Scientist: How does a small helical binder grip a site where greasy side chains and tyrosine rings lie among acidic groups? The target is a gamma-glutamylcyclotransferase AIG2-like domain-containing protein from Sphingomonadales.

Its sequence is: MRLFAYGVLNRELAKGRAAELIAPLDEGRPATVRGTLYGLRGPDGGWYPILLPDAEGGTVHGMLHDASGVDWPAMDDFEDAHDGPDAEYARRELTVALGEGTATSGFAYCYVRDLPGDAEPIPGGHFGTWLRESGRSAIMGRD

The starting 64-residue minibinder is: SKLEELRKILGEEKFREGIKKVEEFFLQDYSEEERREILERAVEEYAALGMTAEEILRRMMGRL

Backbone model:
Amino acid sequence: MRLFAYGVLNRELAKGRAAELIAPLDEGRPATVRGTLYGLRGPDGGWYPILLPDAEGGTVHGMLHDASGVDWPAMDDFEDAHDGPDAEYARRELTVALGEGTATSGFAYCYVRDLPGDAEPIPGGHFGTWLRESGRSAIMGRD
Amino acid sequence: SKLEELRKILGEEKFREGIKKVEEFFLQDYSEEERREILERAVEEYAALGMTAEEILRRMMGRL
């Protein structure tokens, strides 16, 4: 099982509970999916991204991980992901590009509601770069 | 307070469960006073943007 991570669910940004959830992941490899990335401002004033997949869309950059050790119920609960009619997020299987014409499948947490009015586009589809270039901070626990 | 107004609109059960999740996942390292201040500011900010009580609760949960 593979996970495509595009936000704070990676080793560069994760702290606290997020770091515990991703501990079973390998280092991963650079990858992309087709779609659009937006930023939302969280309760501590930091930002987190939402992914809107679209096979005809732009490019979203992230890391593809081996996720065979992941506690999926705990990860889904942390991401508030489920398949009910009220779901805001869902775990979806996407085509993940690895470069040089290579592609595979991987899961990603996707936004499944209408785009919030205050969502900020991330035009390059690269959350870490967007944070650095704009002077924004990621949503994080105390540390 | 804005946080108390949110509680009245959402109802006790929904509010309590939502706030518990936010605190457990994102505010664990903050004191009770700090948590209240962060949450009050967040609710005020989201309400100023015109969000409904349910939208506010969802936004406070954040994610990875």

Colleague: It has to cover nonpolar surface while finding partners for any charges it buries. All structures and outcomes here are computed, so each verdict rests on a prediction and none on an assay.

Scientist: Binder F26, in helix 2, rests against target F78 and I139. What verdict would you give F26V?

Colleague: Favourable; predicted binding goes up, and this becomes the working design. Valine keeps target I139 and trades F78 for P43 and M140. The smaller side chain may let the helix settle closer to those loops.

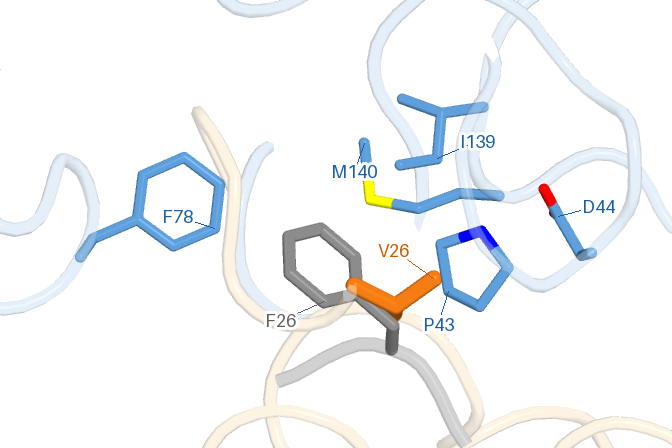
F26V, with the old side chain gray, the new one orange, and target P43, D44, F78, I139 and M140 blue. These views use one predicted model apiece and draw its polar contacts as dashes; the discussion ignores those that don't recur across predictions.

Scientist: Binder L27 grazes target D44. Binder R63, in the tail, hydrogen-bonds to target Y6, contacts Y48 and Y89, and salt-bridges E79. How does L27Y/R63M change predicted affinity?

Colleague: It falls sharply. Tyrosine contacts target P43 and bonds to the D44 backbone, but methionine leaves arginine's partners for I139. Losing that polar network is the likelier cause, though the mutations aren't separated.

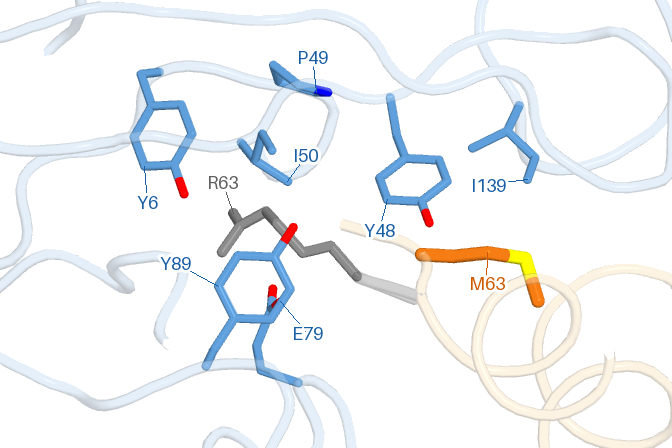
R63M beside target Y6, Y48, E79, Y89 and I139.

Scientist: Binder L49, in helix 3, lies against target D118, while binder M61 has no steady contact. Does L49Q/M61Q hold on as well as the working design?

Colleague: Yes, and far better in the prediction, so both join F26V in the working design. Q49 still touches target D118, and Q61 stays off the interface. Glutamine may suit an acidic neighbour or solvent better, and binder K21 gains a backbone hydrogen bond from its side chain to target F78, but neither mutation can take sole credit.

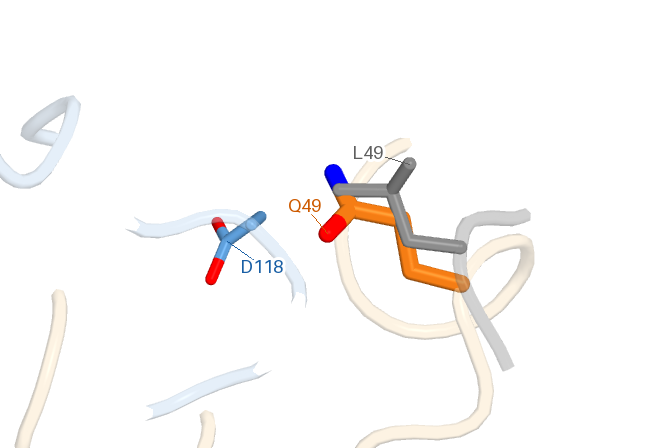
L49Q beside target D118.

Scientist: Binder F25, in helix 2, sits against target A18, F78 and M140. Does F25I improve or worsen binding?

Colleague: It greatly worsens predicted binding. Isoleucine retains only target F78, suggesting that it takes the broad ring to span this patch.

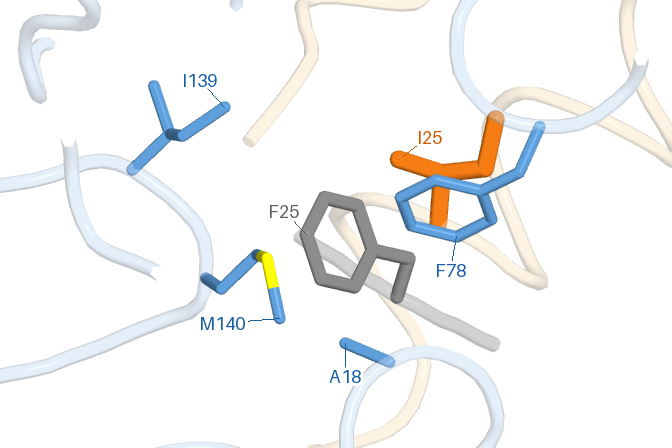
F25I with target A18, F78, I139 and M140.

Scientist: Does L27F, at the helix 2 position that brushes target D44, reduce binding?

Colleague: Yes, modelled binding drops steeply. The ring reaches target P43 and D44, but binder V26 loses P43 and binder K21 loses target F78. The added bulk may displace the helix.

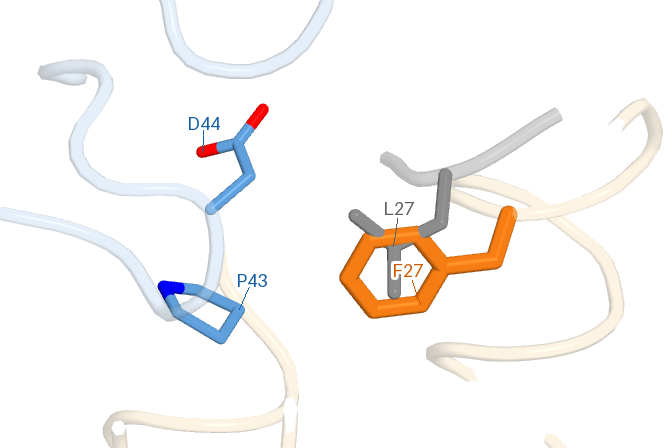
L27F near target P43 and D44.

Scientist: Binder Q28 touches target K15. Binder R58, in helix 4, salt-bridges target D80 and E88, contacts Y89 and bonds to the E79 backbone. Your verdict on Q28E/R58N?

Colleague: Very unfavourable; predicted binding goes far down. Glutamate only skims target K15 and G16, and asparagine makes just a hydrogen bond to E88. A short, neutral residue probably serves this acidic patch poorly, though Q28E may contribute.

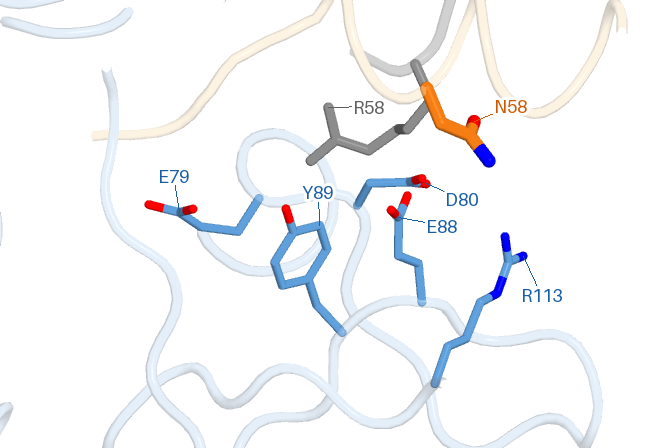
R58N with target E79, D80, E88, Y89 and R113.

Scientist: The binder's terminal L64 nestles among target A18, I22, M75, F78 and E79, its backbone hydrogen-bonded to E79. Describe the effect of L64F.

Colleague: Predicted affinity falls. The ring adds target L9 and L21, but the backbone bond disappears. Extra nonpolar contact apparently doesn't guarantee a better fit.

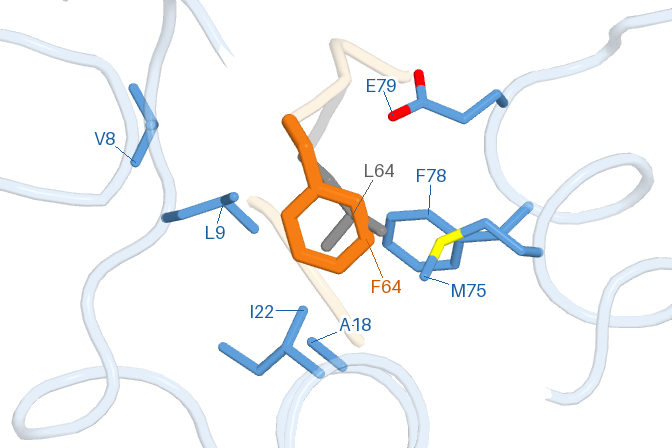
L64F among target L9, A18, I22, M75, F78 and E79.

Scientist: Binder V26 now touches target P43, D44 and I139. Does the V26I mutant hold on as well?

Colleague: No, it is predicted to hold on much less well. Isoleucine has the same partners, so local contacts don't explain it. Binder R58 loses its links to target E79 and D80, which may reflect a wider shift.

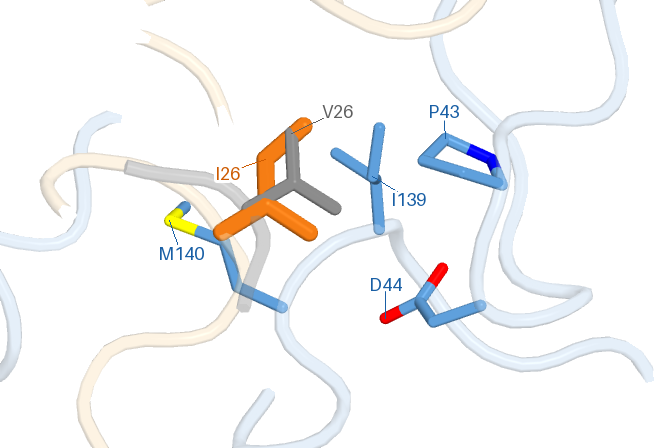
V26I with target P43, D44, I139 and M140.

Scientist: Binder K21, in helix 2, contacts target F78 and bonds to its backbone, while binder L64 fills its nonpolar pocket. How does K21R/L64A compare with the working design?

Colleague: It falls short in predicted affinity. Arginine pairs with target D77. Alanine keeps the E79 bond but moves beside target Y6 and Y89, bonding backbone to backbone with V8. Vacating the pocket plausibly costs something, though K21R may too.

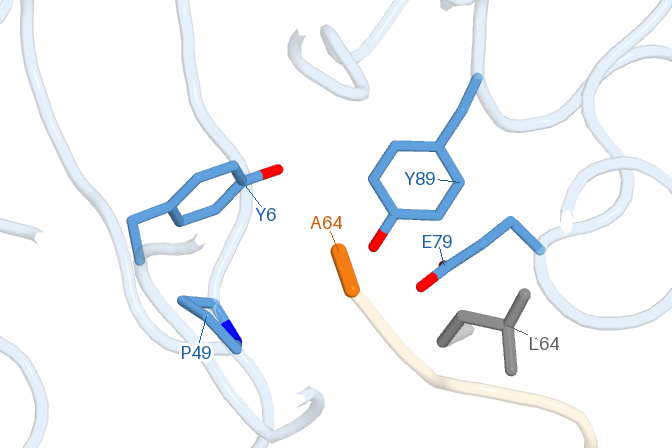
L64A, with the old binder laid onto the new pose, near target Y6, P49, E79 and Y89.

Scientist: With binder K21 on target F78, and binder V26 on target P43, D44 and I139, does K21R/V26Y improve or worsen binding?

Colleague: It worsens computed binding considerably. Arginine again turns to target D77, while tyrosine contacts I139 and M140 and leaves P43 and D44. The ring may be too large here, but its effect isn't isolated.

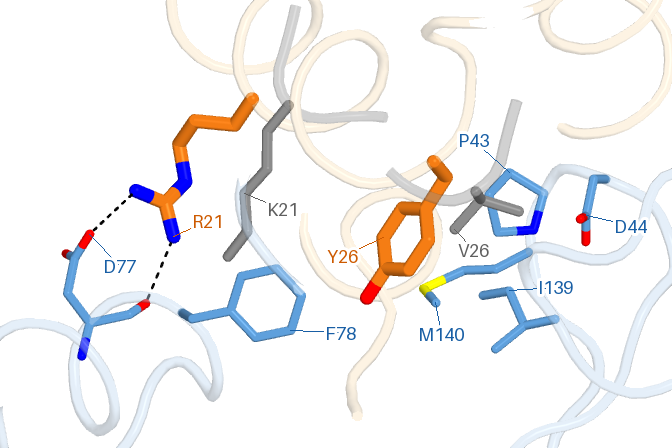
V26Y and K21R with target P43, D44, D77, F78, I139 and M140.

Scientist: Binder G62, in the tail, makes only glancing contact with target Y48 and I139. Does G62M reduce binding?

Colleague: Yes, predicted binding is much reduced. Methionine reaches target F78 and I139, while binder F25 loses target M140. It may crowd its neighbours, or the tail may need glycine's flexibility.

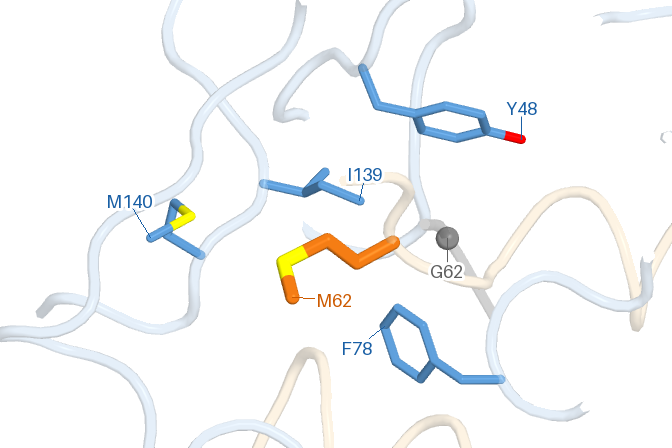
G62M beside target Y48, F78, I139 and M140.

Scientist: Binder M51, in a loop, grazes target D118. Binder R63 holds target Y6, Y48, Y89, E79 and the P49 backbone. What is the verdict on M51N/R63M?

Colleague: Unfavourable; expected binding goes down. Asparagine has no steady contact. Methionine lies against target Y48, E79 and Y89 without arginine's hydrogen bonds or salt bridge, a likely cost, though M51N could share the blame.

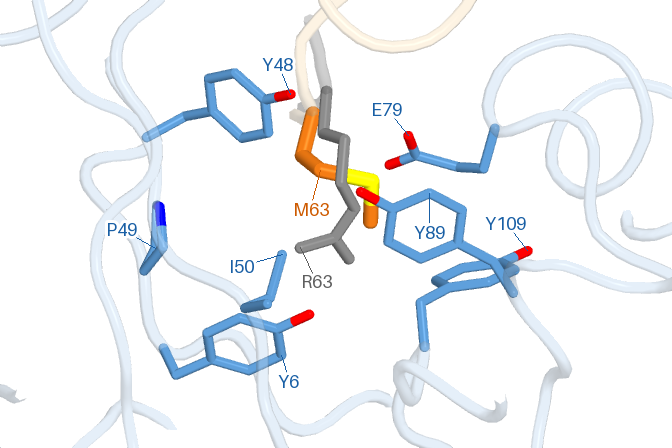
R63M among target Y6, Y48, P49, E79 and Y89.

Scientist: Q49L/L64F changes the binder residues beside target D118 and in the pocket by M75. Does this mutant hold on as well?

Colleague: No, its modelled hold is far weaker. Leucine still touches target D118. Phenylalanine contacts L9, F78 and E79 and keeps the backbone bond, but loses A18, I22 and M75. The drop exceeds that for L64F alone, hinting that binder Q49 matters.

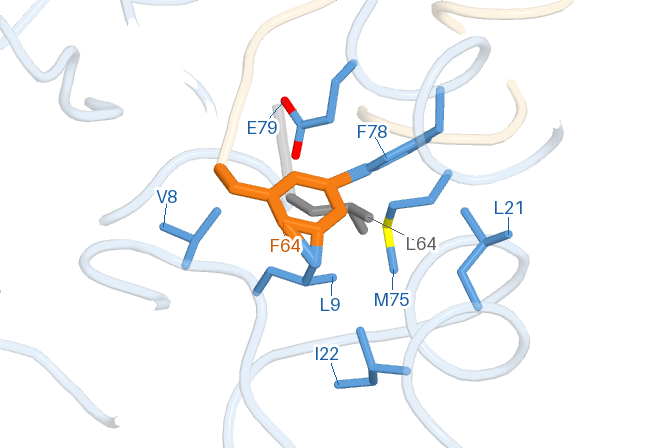
L64F with target L9, I22, M75, F78 and E79.

Scientist: How does L64R, replacing the leucine against target A18, I22, M75 and F78, compare with the working design?

Colleague: It falls far short in predicted affinity. Arginine retains only target E79, probably because a charge is costly to bury in that greasy pocket.

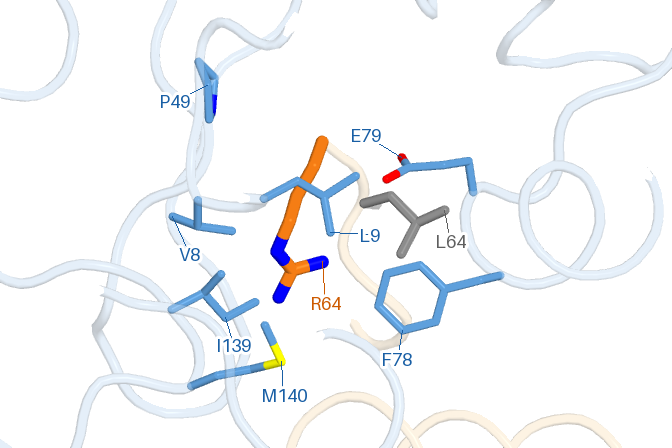
L64R, with the old binder laid onto the new pose, near target V8, L9, F78 and E79.

Scientist: Binder I38, in helix 3, brushes target P43 and D44, and binder R63 pairs with target E79 among the tyrosines. Does I38S/R63K improve or worsen binding?

Colleague: It markedly worsens predicted binding. Serine's contact stays marginal. Lysine keeps target Y6, Y48 and Y89 but misses the E79 salt bridge and P49 bond. Arginine's forked head may matter beyond its charge, although I38S clouds the comparison.

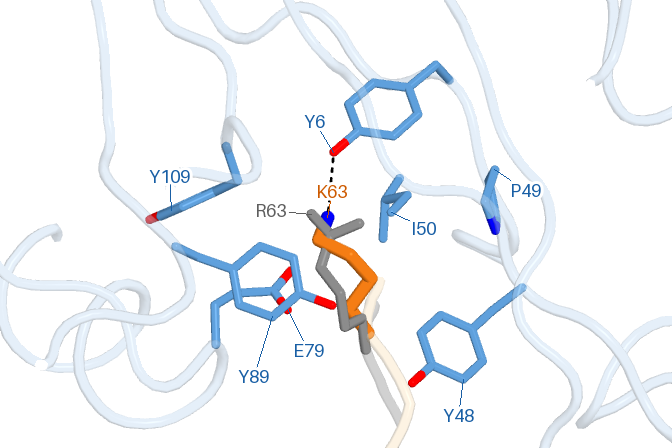
R63K beside target Y6, Y48, P49, E79 and Y89.

Scientist: Does R63F alone, replacing that same arginine between target E79 and the tyrosines, reduce binding?

Colleague: Yes, severely in the prediction. Phenylalanine contacts target Y6, Y48, E79, Y89 and Y109, yet makes no polar bonds. Filling the space seems insufficient when E79 loses its charged partner.

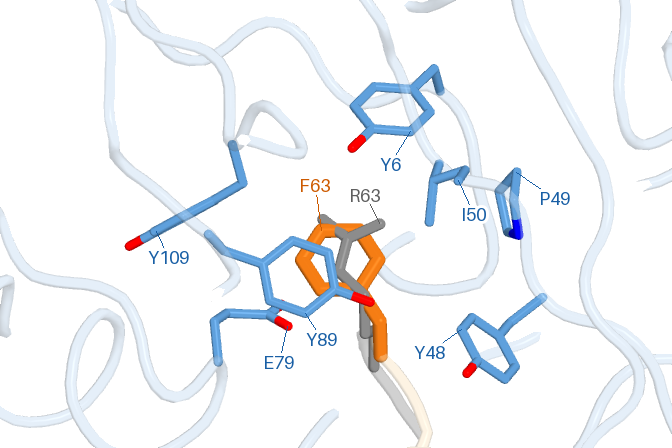
R63F among target Y6, Y48, E79, Y89 and Y109.

Scientist: Binder A53, in helix 4, has no steady contact, while binder L64 occupies its pocket and bonds to target E79. Your verdict on A53P/L64F?

Colleague: Unfavourable; computed binding goes down. Proline stays off the interface, and phenylalanine adds target L9 and L21 but loses E79. This resembles L64F alone, so the ring may account for it.

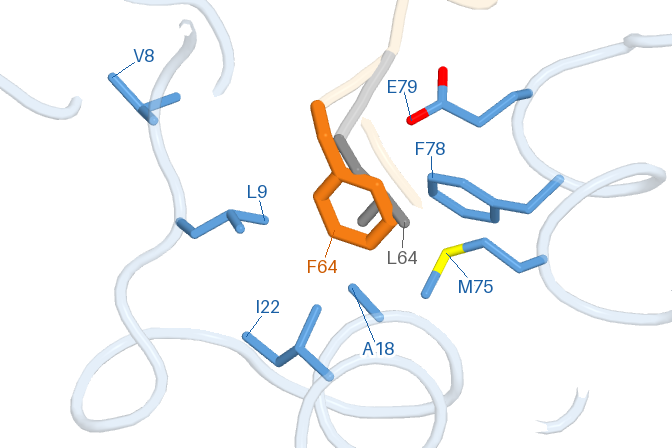
L64F near target L9, A18, I22, M75, F78 and E79.

Scientist: Binder F25 spans target A18, F78 and M140, and binder Q49 meets target D118. Describe the change with F25R/Q49L.

Colleague: Predicted affinity falls a long way. Arginine contacts target F78 and bonds to its backbone but gives up A18 and M140; leucine stays on D118. Losing the ring probably hurts, as with F25I, and Q49L may add to it.

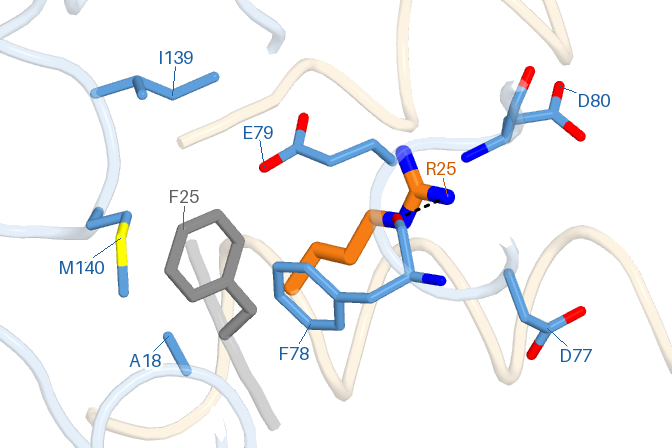
F25R with target A18, D77, F78 and M140.

Scientist: Which design comes out best overall?

Colleague: F26V/L49Q/M61Q, which has a confidently modelled interface and is predicted to bind far better than the start.

Its sequence is: SKLEELRKILGEEKFREGIKKVEEFVLQDYSEEERREILERAVEEYAAQGMTAEEILRRMQGRL

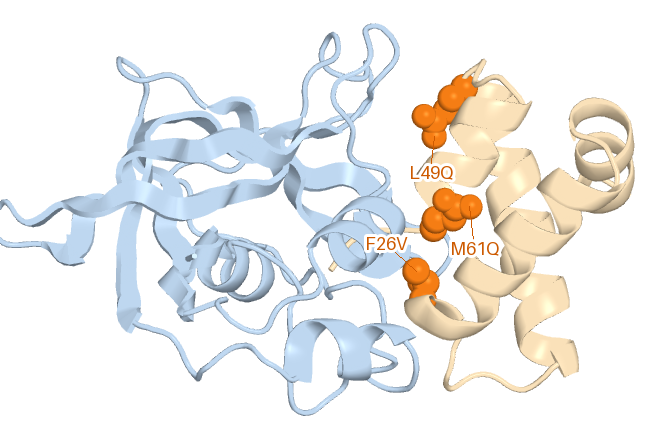
The final complex, with the target pale blue, the binder pale orange, and side chains that differ from the start as orange spheres.

Scientist: So what does this target want from a binder?

Colleague: The predictions favour arginines for its acidic groups: binder R63 reaching target E79 among the tyrosines, and binder R58 meeting target D80 and E88. They favour closely fitted nonpolar side chains too: binder F25 across target A18, F78 and M140, a compact valine at binder position 26, and leucine at 64. Glutamines at binder positions 49 and 61 are favoured as a pair. Binder E45 and R59 form modelled salt bridges with target R41 and D118, respectively, though no mutant tests them.

The predictions discourage extra bulk at binder positions 26, 27, 62 and 64, arginine in the leucine pocket, and replacing R63, even with lysine. A larger side chain often touches more of this target while the design's predicted binding falls.